Designing a minibinder against the bacterial glycine cleavage system H protein

The surface that this binder covers on the bacterial glycine cleavage system H protein is a stretch of beta strands bordered by loops and a helix. It is rich in acidic side chains, with exposed phenylalanines and valines among them. The binder, a protein of 90 residues, lays two helices across it.

Target sequence: MADLKYSKSHEWVMEEGDLYVIGISDYAQHSLGDIVFINLPEVDDEVTVGDAFGDIESVKAVSDVLSPVTGIVAEINEELFDAPESINEDPYGAWLIKVKDVTETEELLSSDEYDEFVESEEA

Starting binder sequence: HHYTKKERKRLEKFAKVYEKKLARYQKRFVHYLKLFPDPEILIQRLQRLLGYVQADKAKVEKASPELAELAQRFQKLEEKIKEEIEKARQ

Backbone model:
């Protein structure tokens, strides 16, 4: 089972074979509230570390989703367009994109480091 | 320019993708008008949506002149969004 790593902007990253799978953390979905819309890139788009690749919108907020990696979009989770609330229900199962040909990855936090980071932000 | 059967099928697949995107943008547009009575919030959300609609309209226009009807449907939504932004600024 692959370990999840996290960005400070609240994206999680998991390696699945040659692909990097990206979603948002439980903290992020909780902060947003009930998610009603999502915008994702198209397959074969480039994504770049630190740049937004899409957004997630709730009734109360819109948040850009930043890429933790540089590469080419291999897959997008099209089921989320009809059921974006899946992100609230299971943020770690509701992946957003899968990225191939990754050439750069930002420095990511382990699960423990991320938990400490979130606690420090709340304090 | 004459399209082969293969090229026409590819164009039809492309058009289906953008028809679905247009439907999602229209649903988002209607949703915003119902849920955001505060004009500052409404304008912000509509401006973001307008950007997506304009970008995808440009992609449809570039793909083929045969998609002019689909591009016109994107343009109609673009115009409605702009009208609501101006209305909200009043």

Every structure and outcome described here is computed, and none comes from a binding measurement. Each step alters the running best, which at first is the starting design.

Step 1 changes binder arginine 28 to leucine in the first helix. The arginine rests on target Phe37 and forms salt bridges with Asp55 and Glu57. Computed binding goes down sharply, and the binder can no longer be placed reliably. Leucine is hydrophobic but cannot pair with acids, so the lost charge is the likely cause.

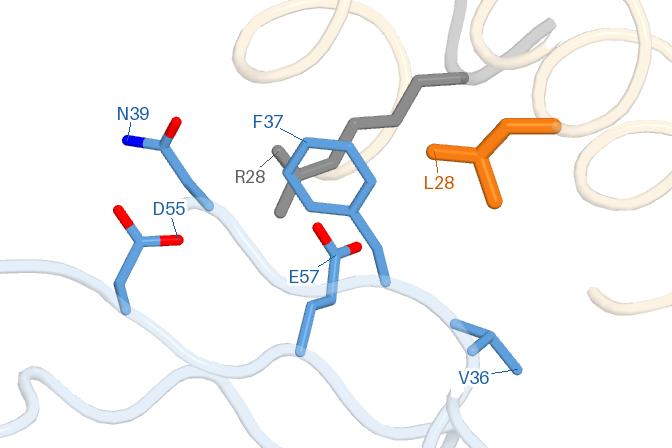
Arginine 28 to leucine, with the old side chain in gray, the new one in orange, and target residues including Phe37, Asp55 and Glu57 in blue. Here and below, any dashes link polar atoms that lie close in one sampled model; the description keeps to bonds found in a majority of the models.

Step 2 changes lysine 21 to methionine, at a first-helix position that pairs with target Glu42. The replacement is predicted to weaken binding. No dependable bound arrangement emerges, probably because methionine keeps lysine's reach without its charge.

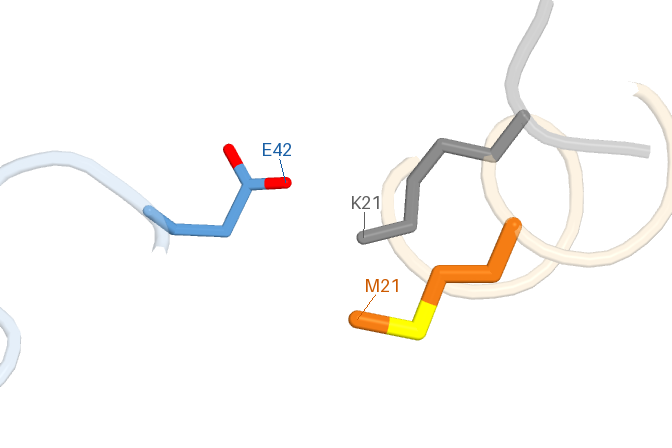
Lysine 21 to methionine beside target Glu42.

In step 3, lysine 59 to histidine alters the second helix, where the lysine also forms a salt bridge with target Glu42. The replacement is predicted to be harmless, but with no gain it is not kept. His59 finds no lasting partner, and Glu42 loses both its hydrogen bond from binder Tyr18 and its unfavorable closeness to binder Asp56. These effects may offset one another.

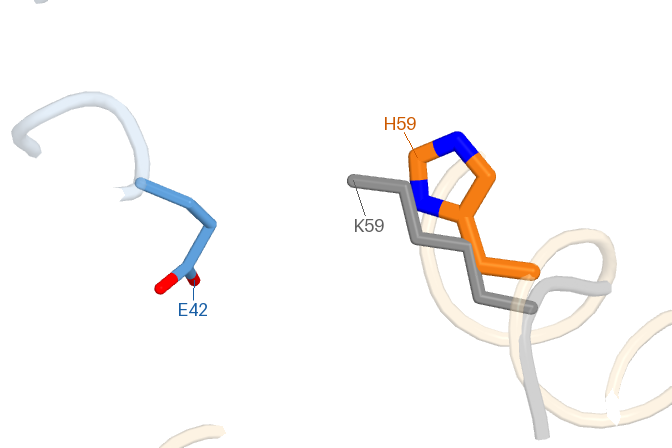
Lysine 59 to histidine beside target Glu42.

Step 4 combines lysine 16 to glutamate with tyrosine 18 to histidine in the first helix. Lys16 has no persistent contact, while Tyr18 hydrogen bonds to target Glu42. Computed binding goes up, and both replacements enter the running best. His18 keeps the hydrogen bond and Glu16 stays unengaged, so the contacts neither explain the gain nor assign it to either replacement.

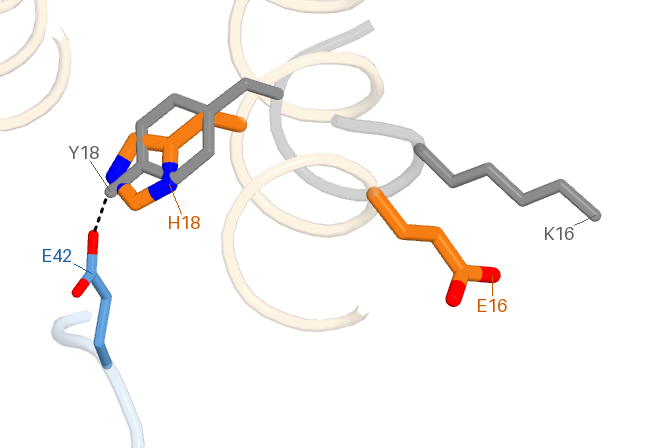
Tyrosine 18 to histidine and lysine 16 to glutamate, with target Glu42.

Step 5 tries arginine 28 to lysine, again at the position touching target Phe37, Asp55 and Glu57. Computed binding is essentially unchanged, and arginine stays. Lys28 lies against Phe37 and trades the salt bridges for a hydrogen bond to Asn39, while other binder residues gain contacts with Phe37, Ser58 and Val59. Set beside leucine, this suggests that positive charge matters more here than any particular pairing.

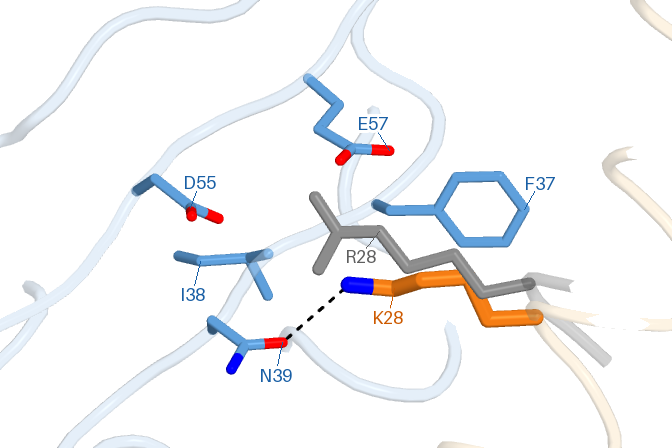
Arginine 28 to lysine among target Phe37, Asn39, Asp55 and Glu57.

Step 6 joins tyrosine 32 to aspartate, in the first helix, with tyrosine 52 to lysine, in the second. Tyr32 leans on and hydrogen bonds to target Glu57. Tyr52 does the same with Asp55 and also touches Asn39. The pair is predicted to be very harmful, leaving no convincing complex. Losing both rings and their hydrogen bonds may be responsible, but their shares cannot be separated here.

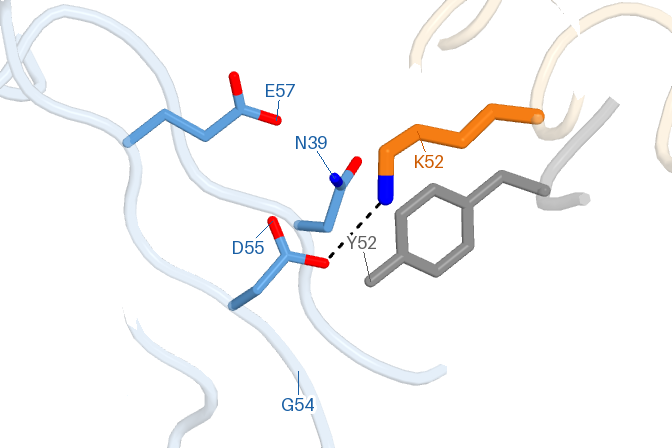
Tyrosine 52 to lysine near target Asn39, Asp55 and Glu57.

Step 7 changes arginine 45 to leucine in the second helix. The arginine pairs with target Glu57 and lies against Val62. Computed binding goes far down, and the binder's placement becomes uncertain. A hydrophobic side chain apparently cannot stand in for arginine's polar end.

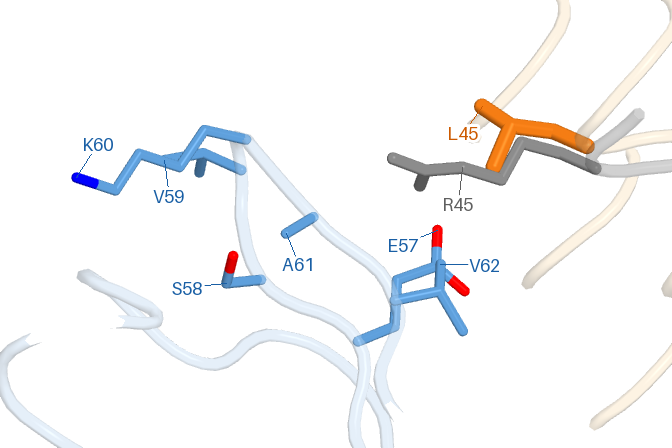
Arginine 45 to leucine beside the target segment from Glu57 to Val62.

In step 8, glutamate 12 to aspartate shortens a first-helix residue with no regular target partner. Computed binding holds about level, and the replacement is set aside. Aspartate makes no stable contact either and carries the same charge, which probably explains the indifference.

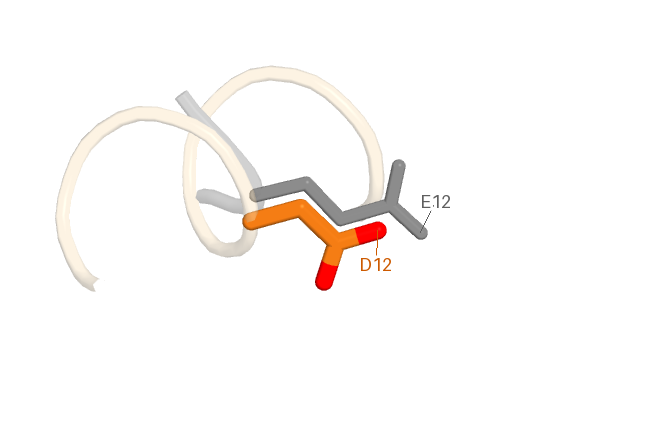
Glutamate 12 to aspartate, with no target residue near enough to draw.

Step 9 pairs arginine 24 to leucine with lysine 27 to tyrosine, both in the first helix. Arg24 sits against target Phe81, and Lys27 only grazes Phe37. Together the replacements are predicted to be harmful. Leu24 still meets Phe81 and Tyr27 settles onto Phe37, so lost packing is not the explanation. Removing positive charges opposite an acidic surface may be.

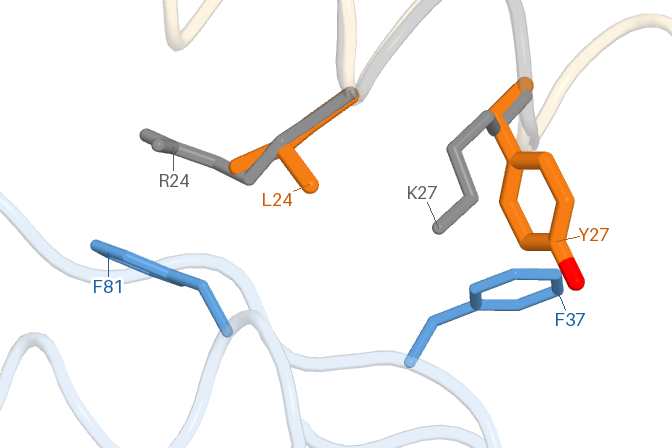
Arginine 24 to leucine and lysine 27 to tyrosine, with target Phe37 and Phe81.

Step 10 changes histidine 31 to arginine, where the first helix touches target Phe37. The replacement is predicted to strengthen binding and joins the running best. Arg31 keeps that contact, binder Tyr32 and Leu35 now reach Phe37 too, and binder Phe36 meets target Val59. Snugger packing and added positive charge are both plausible contributors.

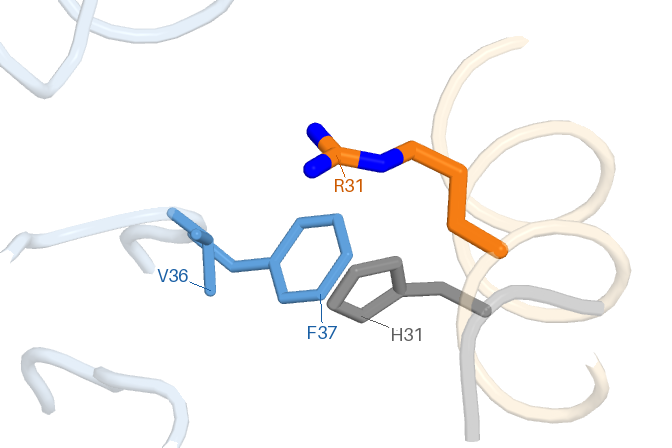
Histidine 31 to arginine beside target Val36 and Phe37.

Step 11 changes arginine 24 to methionine, opposite target Phe81. Computed binding goes down steeply. Methionine preserves the Phe81 contact, and binder lysines gain contacts with target Glu78, Phe81 and Glu42, but the packing acquired in step 10 disappears. As with leucine, covering Phe81 seems insufficient without arginine's charged tip.

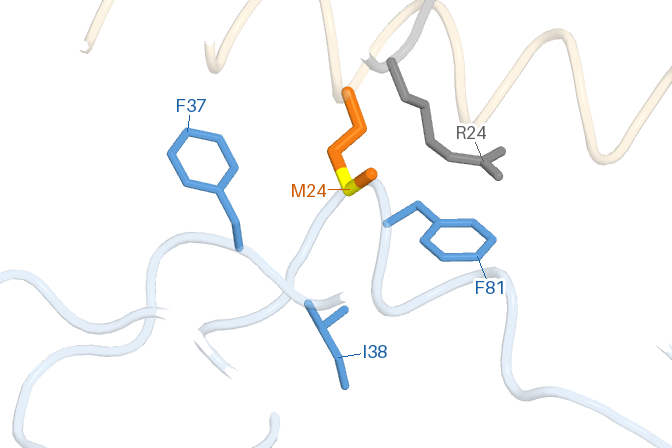
Arginine 24 to methionine, with target Phe37, Ile38 and Phe81.

Step 12 combines tyrosine 32 to valine, arginine 45 to serine and arginine 48 to tryptophan. Tyr32 touches target Phe37 and Glu57. Arg45 engages Glu57, Val62 and the backbone of Ser58 and Val59, while its helical neighbor Arg48 pairs with Asp55 and Asp64 and touches Val62. The combination is predicted to weaken binding greatly. Val32 retains Phe37, Ser45 hydrogen bonds to Glu57 and Trp48 rests on Val62. However, the arginines' salt bridges are gone, as are the links from binder His18 and Lys59 to target Glu42. Lost charge pairing is a likely cause, though no single replacement can be blamed.

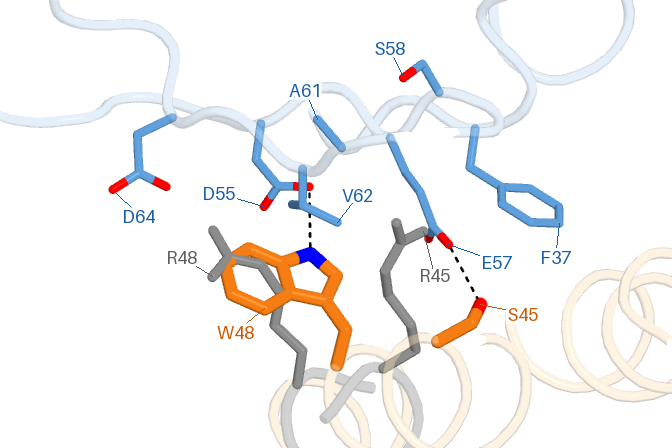
Arginine 45 to serine and arginine 48 to tryptophan near target Asp55, Glu57, Val62 and Asp64.

Step 13 tries arginine 45 to lysine, at the position holding target Glu57, Val62 and the backbone between them. The replacement is predicted to be very harmful, and no reliable binding geometry is found. Since lysine keeps the charge, the position probably needs arginine's flat guanidinium group, which can donate hydrogen bonds in several directions at once.

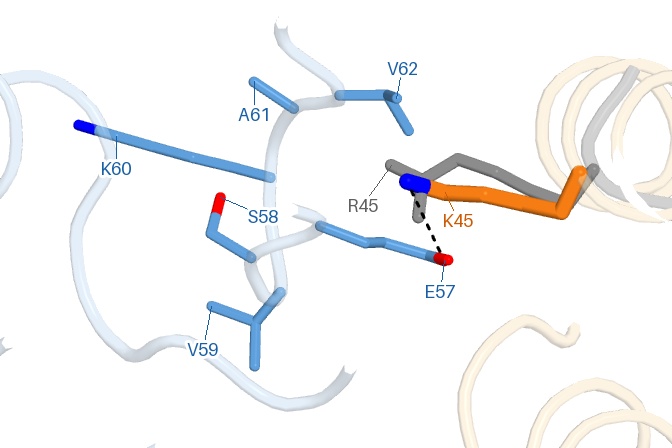
Arginine 45 to lysine beside target residues Glu57 through Val62.

Step 14 changes arginine 28 to histidine. In the current running best, this arginine contacts only target Phe37. Computed binding goes down, although His28 still touches Phe37 and binder Lys21 gains packing against target Glu42. Histidine is shorter and mostly neutral, which fits the inference that position 28 prefers a long, positive side chain.

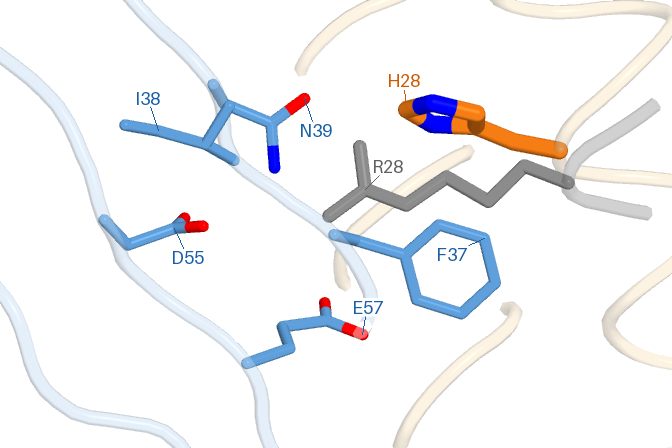
Arginine 28 to histidine among target Phe37, Asn39, Asp55 and Glu57.

Step 15 makes the tyrosine 32 to aspartate replacement alone. The tyrosine lies against target Phe37 and Glu57 and hydrogen bonds to the latter. The change is predicted to weaken binding. Asp32 gives up those contacts and puts a negative charge near Glu57, while binder Leu35 leaves Phe37. Repulsion and poorer packing probably both contribute.

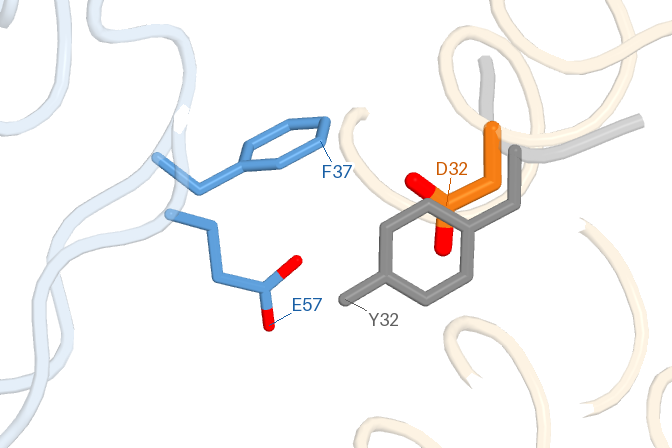
Tyrosine 32 to aspartate beside target Phe37 and Glu57.

Step 16 combines arginine 28 to lysine, tyrosine 32 to aspartate and tyrosine 52 to lysine. Beforehand, Arg28 touches target Phe37, Tyr32 touches Phe37 and Glu57, and Tyr52 hydrogen bonds to Asn39 and Asp55. The combination is predicted to be helpful and becomes the running best. Both lysines lie against Phe37, with Lys28 forming a salt bridge to Glu57 and Lys52 to Asp55. Binder Arg48 also gains a bridge to Glu57, Arg31 and Leu35 shift from target Phe37 to Val36, and His18 loses its bond to target Glu42. Asp32 remains close to Glu57, but the surrounding positive charges may compensate. Earlier, these replacements were predicted to be neutral or harmful in smaller groupings, so their effects appear to depend on one another, and perhaps on Arg31, which was absent in steps 5 and 6.

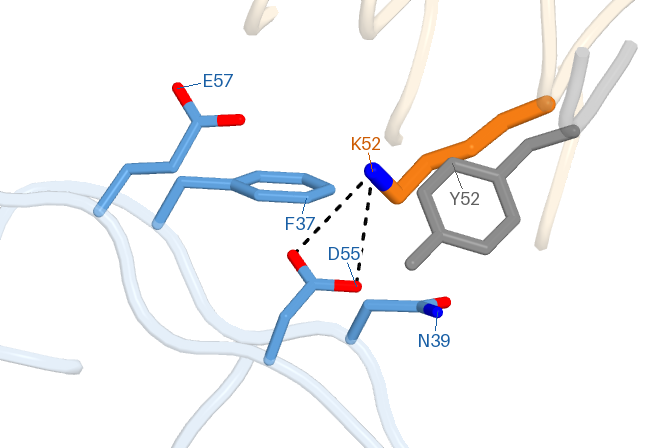
Tyrosine 52 to lysine among target Phe37, Asn39, Asp55 and Glu57.

The design from step 16 is the best overall, with a confidently modelled interface and computed binding far above that of the start. It carries Glu16, His18, Lys28, Arg31, Asp32 and Lys52.

Final binder sequence: HHYTKKERKRLEKFAEVHEKKLARYQKKFVRDLKLFPDPEILIQRLQRLLGKVQADKAKVEKASPELAELAQRFQKLEEKIKEEIEKARQ

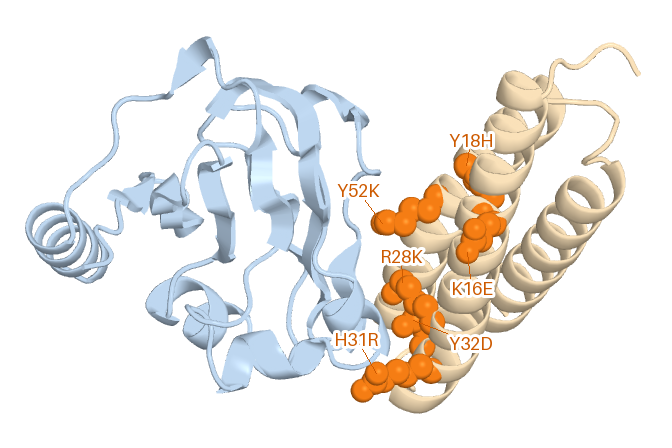
The final complex, with the target in pale blue, the binder in pale orange, and side chains that differ from the start as orange spheres.

Against this target, the predictions favor long, positive side chains whose stems cover hydrophobic residues and whose tips can reach acids. Binder position 45 calls specifically for arginine, facing target Glu57 and the adjacent backbone. Arg48, Lys52 and a lysine or arginine at 28 complete the cluster around target Asp55 and Glu57. Lys21 is favored opposite target Glu42, Arg24 over Phe81, and Arg31 beside Val36 and Phe37, while binder Tyr25, Leu35 and Phe36 supply packing on target Phe37, Val36 and Val59, respectively. The predictions argue against neutral replacements at binder positions 21, 24, 28 and 45, and against giving up Tyr32 alone. Aspartate there is favored only in the design that also has Lys28, Arg31 and Lys52.